The starting design is an antibody Fv set against ThiS, a bacterial sulfur carrier protein. Every structure and binding effect described here comes from a model, and none is an experimental finding.

Target: MQITINGKARAVRPGLTVTELVEELELRPQEVAVELNQSLVNRAKRDATVLAEGDSLELVTLVGGG

Starting design: VH: QVQLQESGPGLVKPSETLSLTCTVSGGSYNLRIQSWGWIRQPPGKGLEWIGSIYSGRFTFYNPSLKSRVTISVDTSKNQFSLKMNSMTAADTAVYYCARGIEPPKIDGILHFPEDFDYWGQGTLVTVSS VL: QSALTQPPSVSGAPGQRVAISCTGSSANIGAGRYVHWYQQLPRTAPKLLIYGNSNRPSGVPDRFSGSQSGTSASLVITGLQPEDEADYFCQSLDTSDLSAVFGTGTKVTVL

Residues are numbered sequentially along each chain. Heavy-chain CDR-H3 runs alongside the target's final strand and tail, with heavy-chain L110 and F112 forming backbone hydrogen bonds to target T61, and F112 also to V63. Heavy-chain CDR-H2 covers the target surface around A33, E35 and V60, while light-chain CDR-L1 meets target E31, G64 and G65. Each trial is compared with the parent, the best design so far.

## Trial 1

Q: What do heavy-chain S55L and light-chain R33H and Y34H do together?

A: They are predicted to weaken binding, and no reliable pose emerges. In the parent, light-chain R33 forms a salt bridge with target E31, light-chain Y34 lies against the tail glycines, and heavy-chain S55 only grazes target V60. Histidine is shorter than arginine and mostly neutral, so the bridge may suffer, but the substitutions cannot be judged separately.

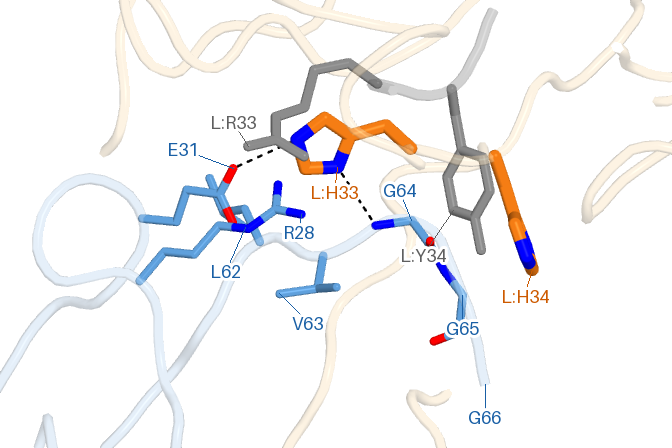
Light-chain R33H and Y34H near target E31, G64 and G65, with old side chains gray, new ones orange and target residues blue. In every panel, a dashed line is a polar contact in that particular model; a bond that most other predictions lack is treated as absent in the text.

## Trial 2

Q: What if light-chain R33H comes with heavy-chain Y54V and G108N?

A: Predicted binding is much weaker, and the placement is uncertain. Besides changing the salt-bridging arginine, this removes the CDR-H2 ring resting on target L62 and replaces a flexible glycine whose backbone hydrogen-bonds to target N6. Any of these could contribute.

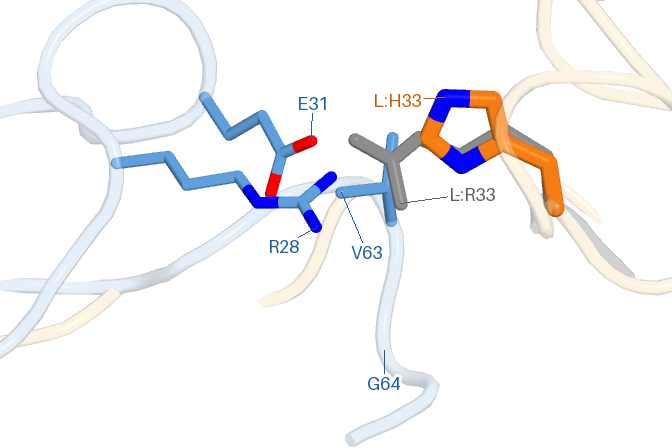
Light-chain R33H, overlaid on the earlier design's pose, with target R28, E31, V63 and G64.

## Trial 3

Q: How does heavy-chain L110Y fare in CDR-H3?

A: Predicted binding is essentially unchanged, and the parent stays. Both leucine and tyrosine hydrogen-bond to target T61 through the backbone, which probably explains why the side chain can vary.

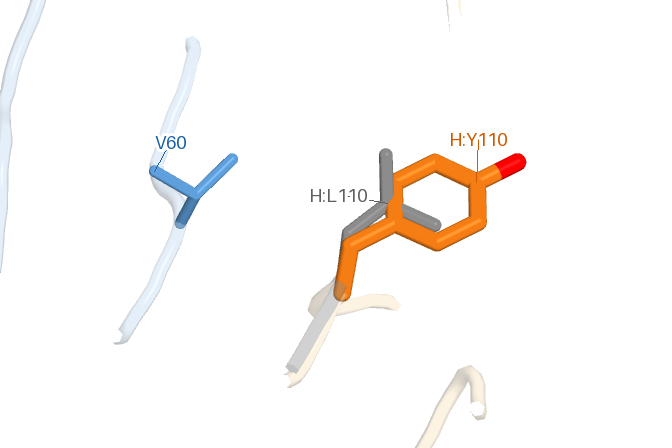
Heavy-chain L110Y beside target V60.

## Trial 4

Q: What about its neighbor, with heavy-chain I109F?

A: This design is far less likely to bind, by the model. The parent's isoleucine nestles against target L27 and V60, whereas the variant cannot be placed with confidence. Both side chains are hydrophobic, so the rigid, larger ring may be a poor fit in shape.

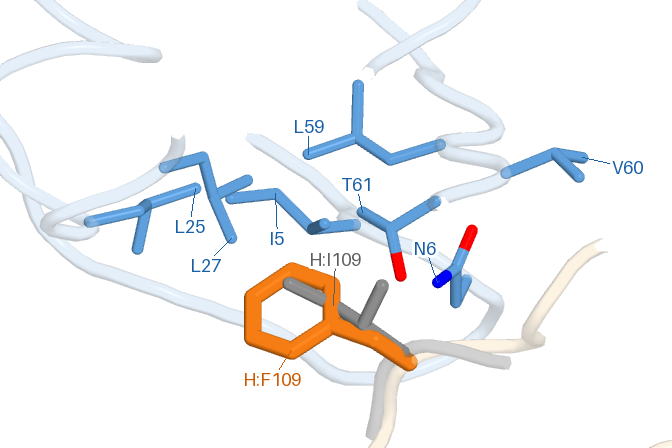
Heavy-chain I109F among target I5, L25, L27, L59 and V60.

## Trial 5

Q: What follows from heavy-chain I101S and L110Y with light-chain R33Q?

A: Predicted binding is weaker, with no dependable pose. Heavy-chain L110Y was neutral alone, which points toward the others. Glutamine lacks the charge to pair with target E31, while heavy-chain I101 has no stable target contact but might support CDR-H3.

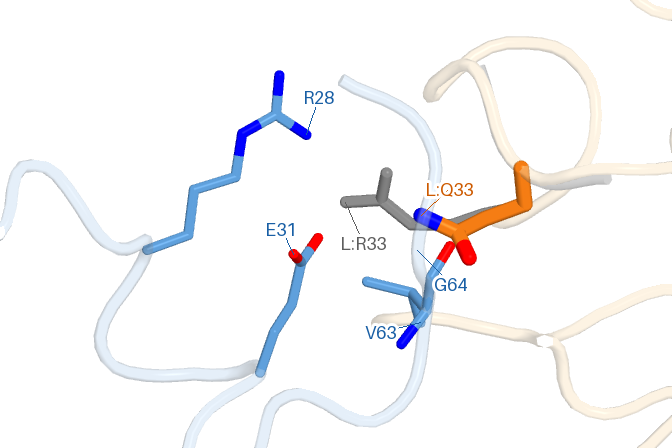
Light-chain R33Q, overlaid on the earlier design's pose, near target R28, E31 and V63.

## Trial 6

Q: What is the effect of heavy-chain H111T?

A: It is predicted to weaken binding sharply. The CDR-H3 histidine both touches and hydrogen-bonds to target T61. Threonine can hydrogen-bond too but may be too short here, although the lack of a trustworthy pose leaves that open.

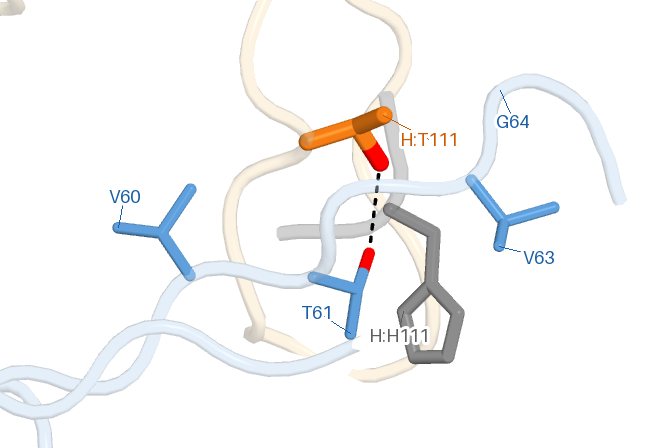
Heavy-chain H111T with target V60, T61, V63 and G64.

## Trial 7

Q: Where do heavy-chain W36F, L110Y and E114I lead?

A: Together they are predicted to strengthen binding greatly, and all three enter the new parent. Heavy-chain I114 meets target L62 as the glutamate did, but offers that leucine a wholly nonpolar partner, a plausible source of gain. Heavy-chain Y110 keeps its backbone bond, and position 36 in CDR-H1 has no steady target contact before or after. Heavy-chain I109 also picks up target L59, while heavy-chain F60 leaves target A33. No single substitution can claim the credit.

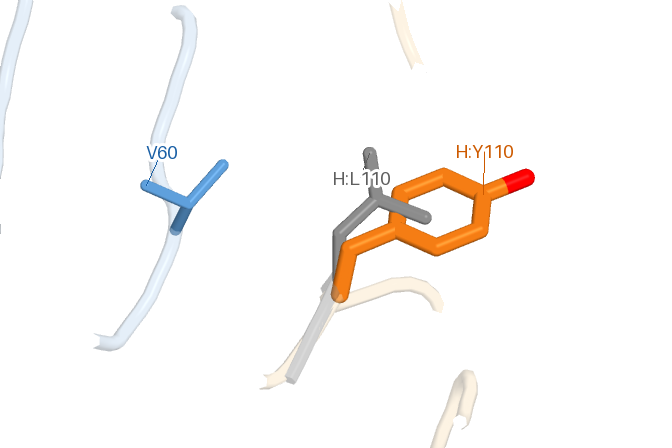
Heavy-chain L110Y next to target V60.

## Trial 8

Q: What does light-chain R33Q do by itself?

A: Predicted binding becomes much weaker. Arginine pairs with target E31 and rests against G64, whereas glutamine only brushes E31 and the tail. Light-chain Y34 also loses a backbone hydrogen bond to target G64. The salt bridge seems worth having even though the arginine sits near the positive target R28.

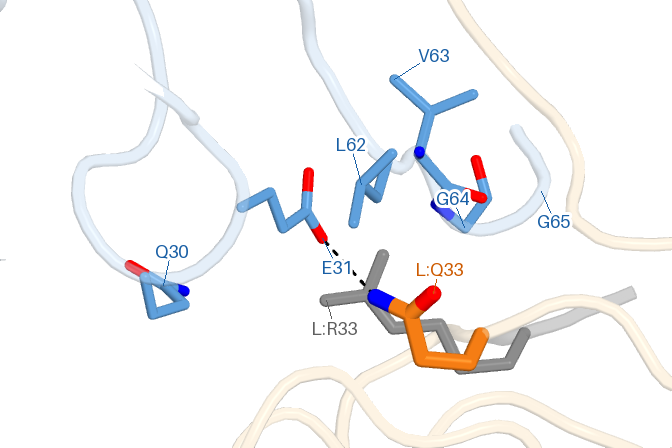
Light-chain R33Q with target E31, V63, G64 and G65.

## Trial 9

Q: How does the design respond to heavy-chain R32T, F58V and I114K?

A: By the model, it is far less likely to bind, and its position is unresolved. In the parent, heavy-chain R32 forms a salt bridge with target E58, and heavy-chain F58 spreads over target A33, V34, E35, L40, E58 and V60. The substitutions remove that positive charge, shrink the ring to a valine and put a charge where isoleucine met target L62. Their shares of the loss are unknown.

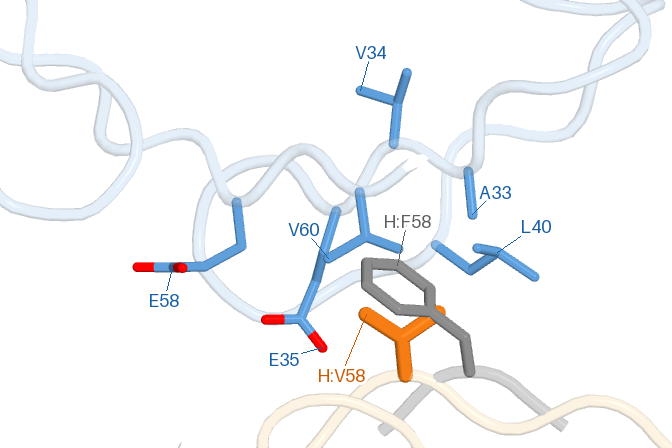
Heavy-chain F58V facing target A33, V34, E35, L40, E58 and V60.

## Trial 10

Q: Turning to CDR-L3, what does light-chain L98Y bring?

A: Predicted binding is much weaker. Leucine lies against target E31, while tyrosine instead touches target L62 and hydrogen-bonds to the backbone of V32. Meanwhile heavy-chain I109 loses target L59. The bulkier ring may shift the fit, so new contacts need not mean progress.

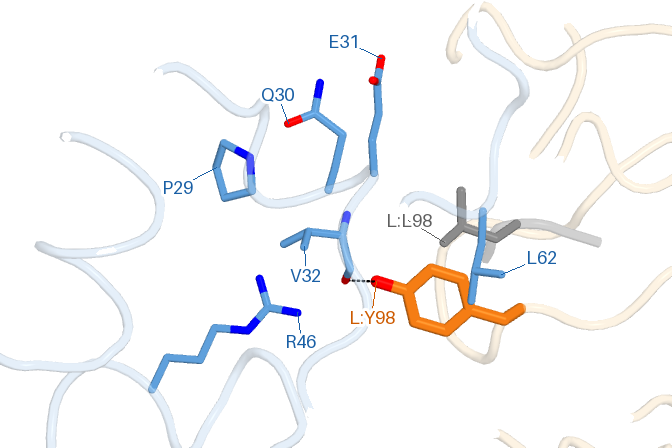
Light-chain L98Y near target E31, V32 and L62.

## Trial 11

Q: What does one added hydroxyl do in heavy-chain F58Y?

A: It is predicted to weaken binding greatly. Tyrosine keeps much of phenylalanine's footprint but loses target V34 and E58. Heavy-chain R57 also stops packing against target E58, and heavy-chain I109 against L59. The hydroxyl gains no hydrogen bond to the target and may be hard to accommodate on this largely nonpolar patch.

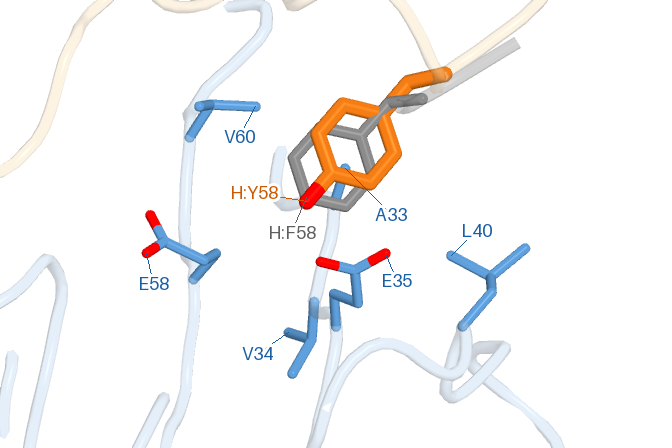
Heavy-chain F58Y with target A33, V34, E35, L40, E58 and V60.

## Trial 12

Q: What comes of light-chain R33E, L98M and S99A?

A: The design is much less likely to bind, by the model. Light-chain E33 hydrogen-bonds to the backbone of target G64, but now faces target E31 with a like charge. Light-chain M98 keeps target E31 and adds L62, and position 99 makes no lasting contact either way. Repulsion is a reasonable suspect, though it is not isolated, and heavy-chain I109 again loses target L59.

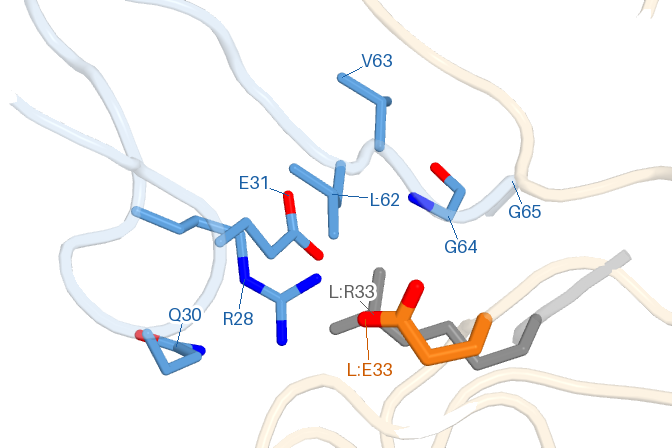
Light-chain R33E near target R28, E31 and G64.

## Trial 13

Q: How does heavy-chain D115N in CDR-H3 turn out?

A: It is predicted to strengthen binding and is carried into the new parent. Neither aspartate nor asparagine touches the target steadily, so contacts do not explain the gain. Removing a negative charge might help near an acidic target or alter the loop's shape.

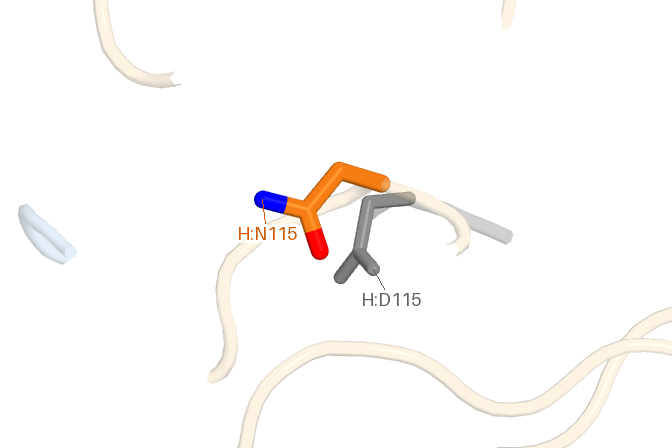
Heavy-chain D115N, with no target residue close enough to be drawn.

## Trial 14

Q: What happens next door with heavy-chain I114S?

A: Predicted binding is far weaker. Serine hydrogen-bonds to the backbone of target L62 but gives up isoleucine's packing against that residue. The salt bridge from heavy-chain R32 to target E58 disappears, as does the contact of heavy-chain I109 with target L59. Nonpolar bulk appears more useful here than a hydrogen bond.

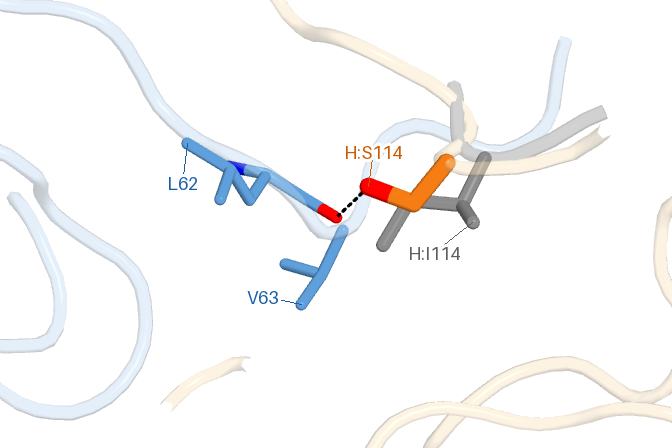
Heavy-chain I114S beside target L62 and V63.

## Trial 15

Q: What is the joint effect of heavy-chain G108L, I109L and H111T?

A: They are predicted to weaken binding severely, leaving no convincing pose. In the parent these positions meet target N6, L59 and V60, and T61, respectively. Heavy-chain H111T was already costly alone, so we cannot tell whether either leucine is tolerated.

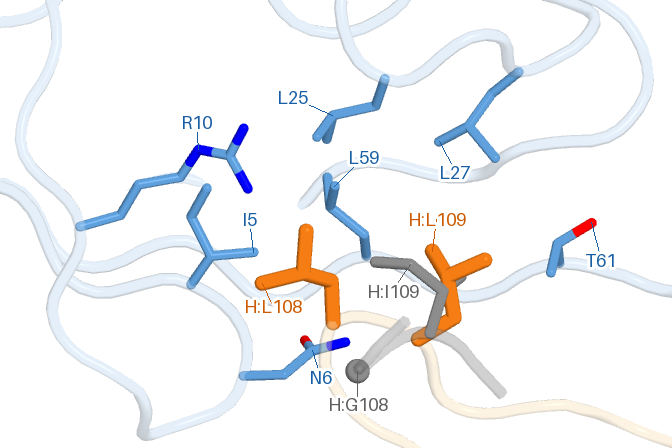
Heavy-chain G108L and I109L near target I5, N6, L27, L59 and T61.

## Trial 16

Q: What about heavy-chain Y110L with light-chain R33E and Y34F?

A: Predicted binding is weaker. Heavy-chain L110 retains the backbone bond to target T61, and light-chain F34 still covers target G64 and G65. The clearest change is at light-chain E33, which trades the salt bridge with target E31 for a like-charge encounter and a hydrogen bond to the G64 backbone. That reversal is the likeliest cause, though it is not tested alone.

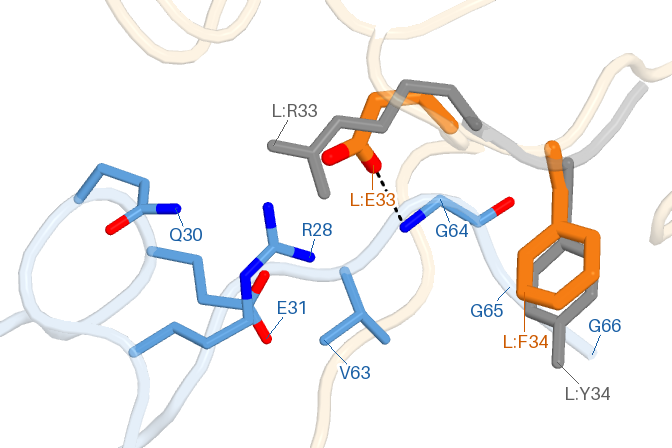
Light-chain R33E and Y34F with target R28, E31, G64 and G65.

## Trial 17

Q: How does heavy-chain H111Y compare with the parent?

A: It is less likely to bind, by the model. Tyrosine touches target L27 and V63 as well as T61, but loses histidine's hydrogen bond to T61. Heavy-chain I109 also leaves target V60, and a new salt bridge from heavy-chain D107 to target R10 does not rescue the result. With threonine also faring poorly, histidine's particular reach and bonding geometry may be what suits this position.

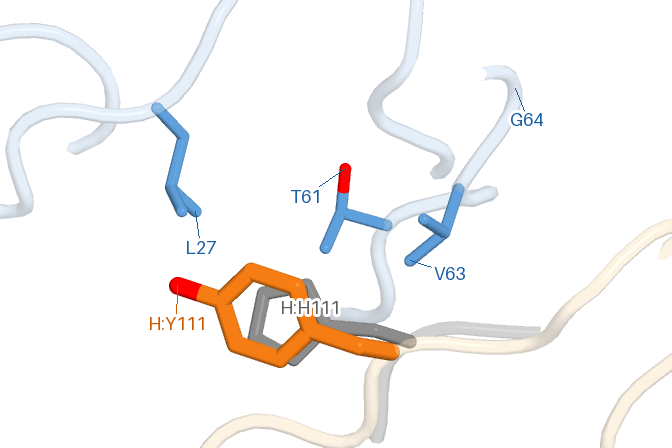
Heavy-chain H111Y among target L27, T61, V63 and G64.

## What the target wants

The best design overall comes from trial 13 and carries heavy-chain W36F, L110Y, E114I and D115N. Its interface is modelled with confidence, and its predicted binding is far stronger than the starting design's.

Final design: VH: QVQLQESGPGLVKPSETLSLTCTVSGGSYNLRIQSFGWIRQPPGKGLEWIGSIYSGRFTFYNPSLKSRVTISVDTSKNQFSLKMNSMTAADTAVYYCARGIEPPKIDGIYHFPINFDYWGQGTLVTVSS VL: QSALTQPPSVSGAPGQRVAISCTGSSANIGAGRYVHWYQQLPRTAPKLLIYGNSNRPSGVPDRFSGSQSGTSASLVITGLQPEDEADYFCQSLDTSDLSAVFGTGTKVTVL

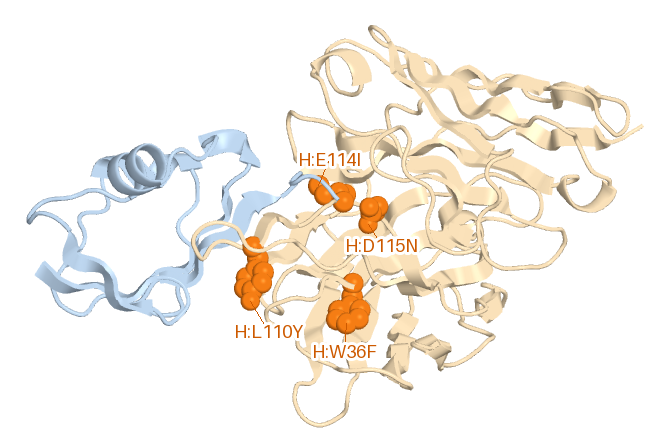
The final complex, with the target pale blue, the binder pale orange and side chains that differ from the start as orange spheres.

The predictions favor a CDR-H3 that pairs its backbone with target T61 and V63 through heavy-chain positions 110 and 112. Position 110 accepts leucine or tyrosine, but its neighbors are choosier: isoleucine at heavy-chain 109 against target L59 and V60, and histidine at 111 bonding to T61. Target L62 is best served by nonpolar packing from heavy-chain I114, alongside Y54 and F60. Phenylalanine suits heavy-chain 58 on the patch around target A33, L40 and V60, and neutral asparagine is preferred to aspartate at heavy-chain 115.

Around this core, the favored design meets acidic residues with arginines: light-chain R33 at target E31, heavy-chain R57 at E35 and heavy-chain R32 at E58, though only the first is tested alone. The predictions argue against removing the positive charge at light-chain 33, putting larger rings at heavy-chain 109 or 111 or light-chain 98, adding a hydroxyl at heavy-chain 58, or trading the packing at heavy-chain 114 for a small polar side chain.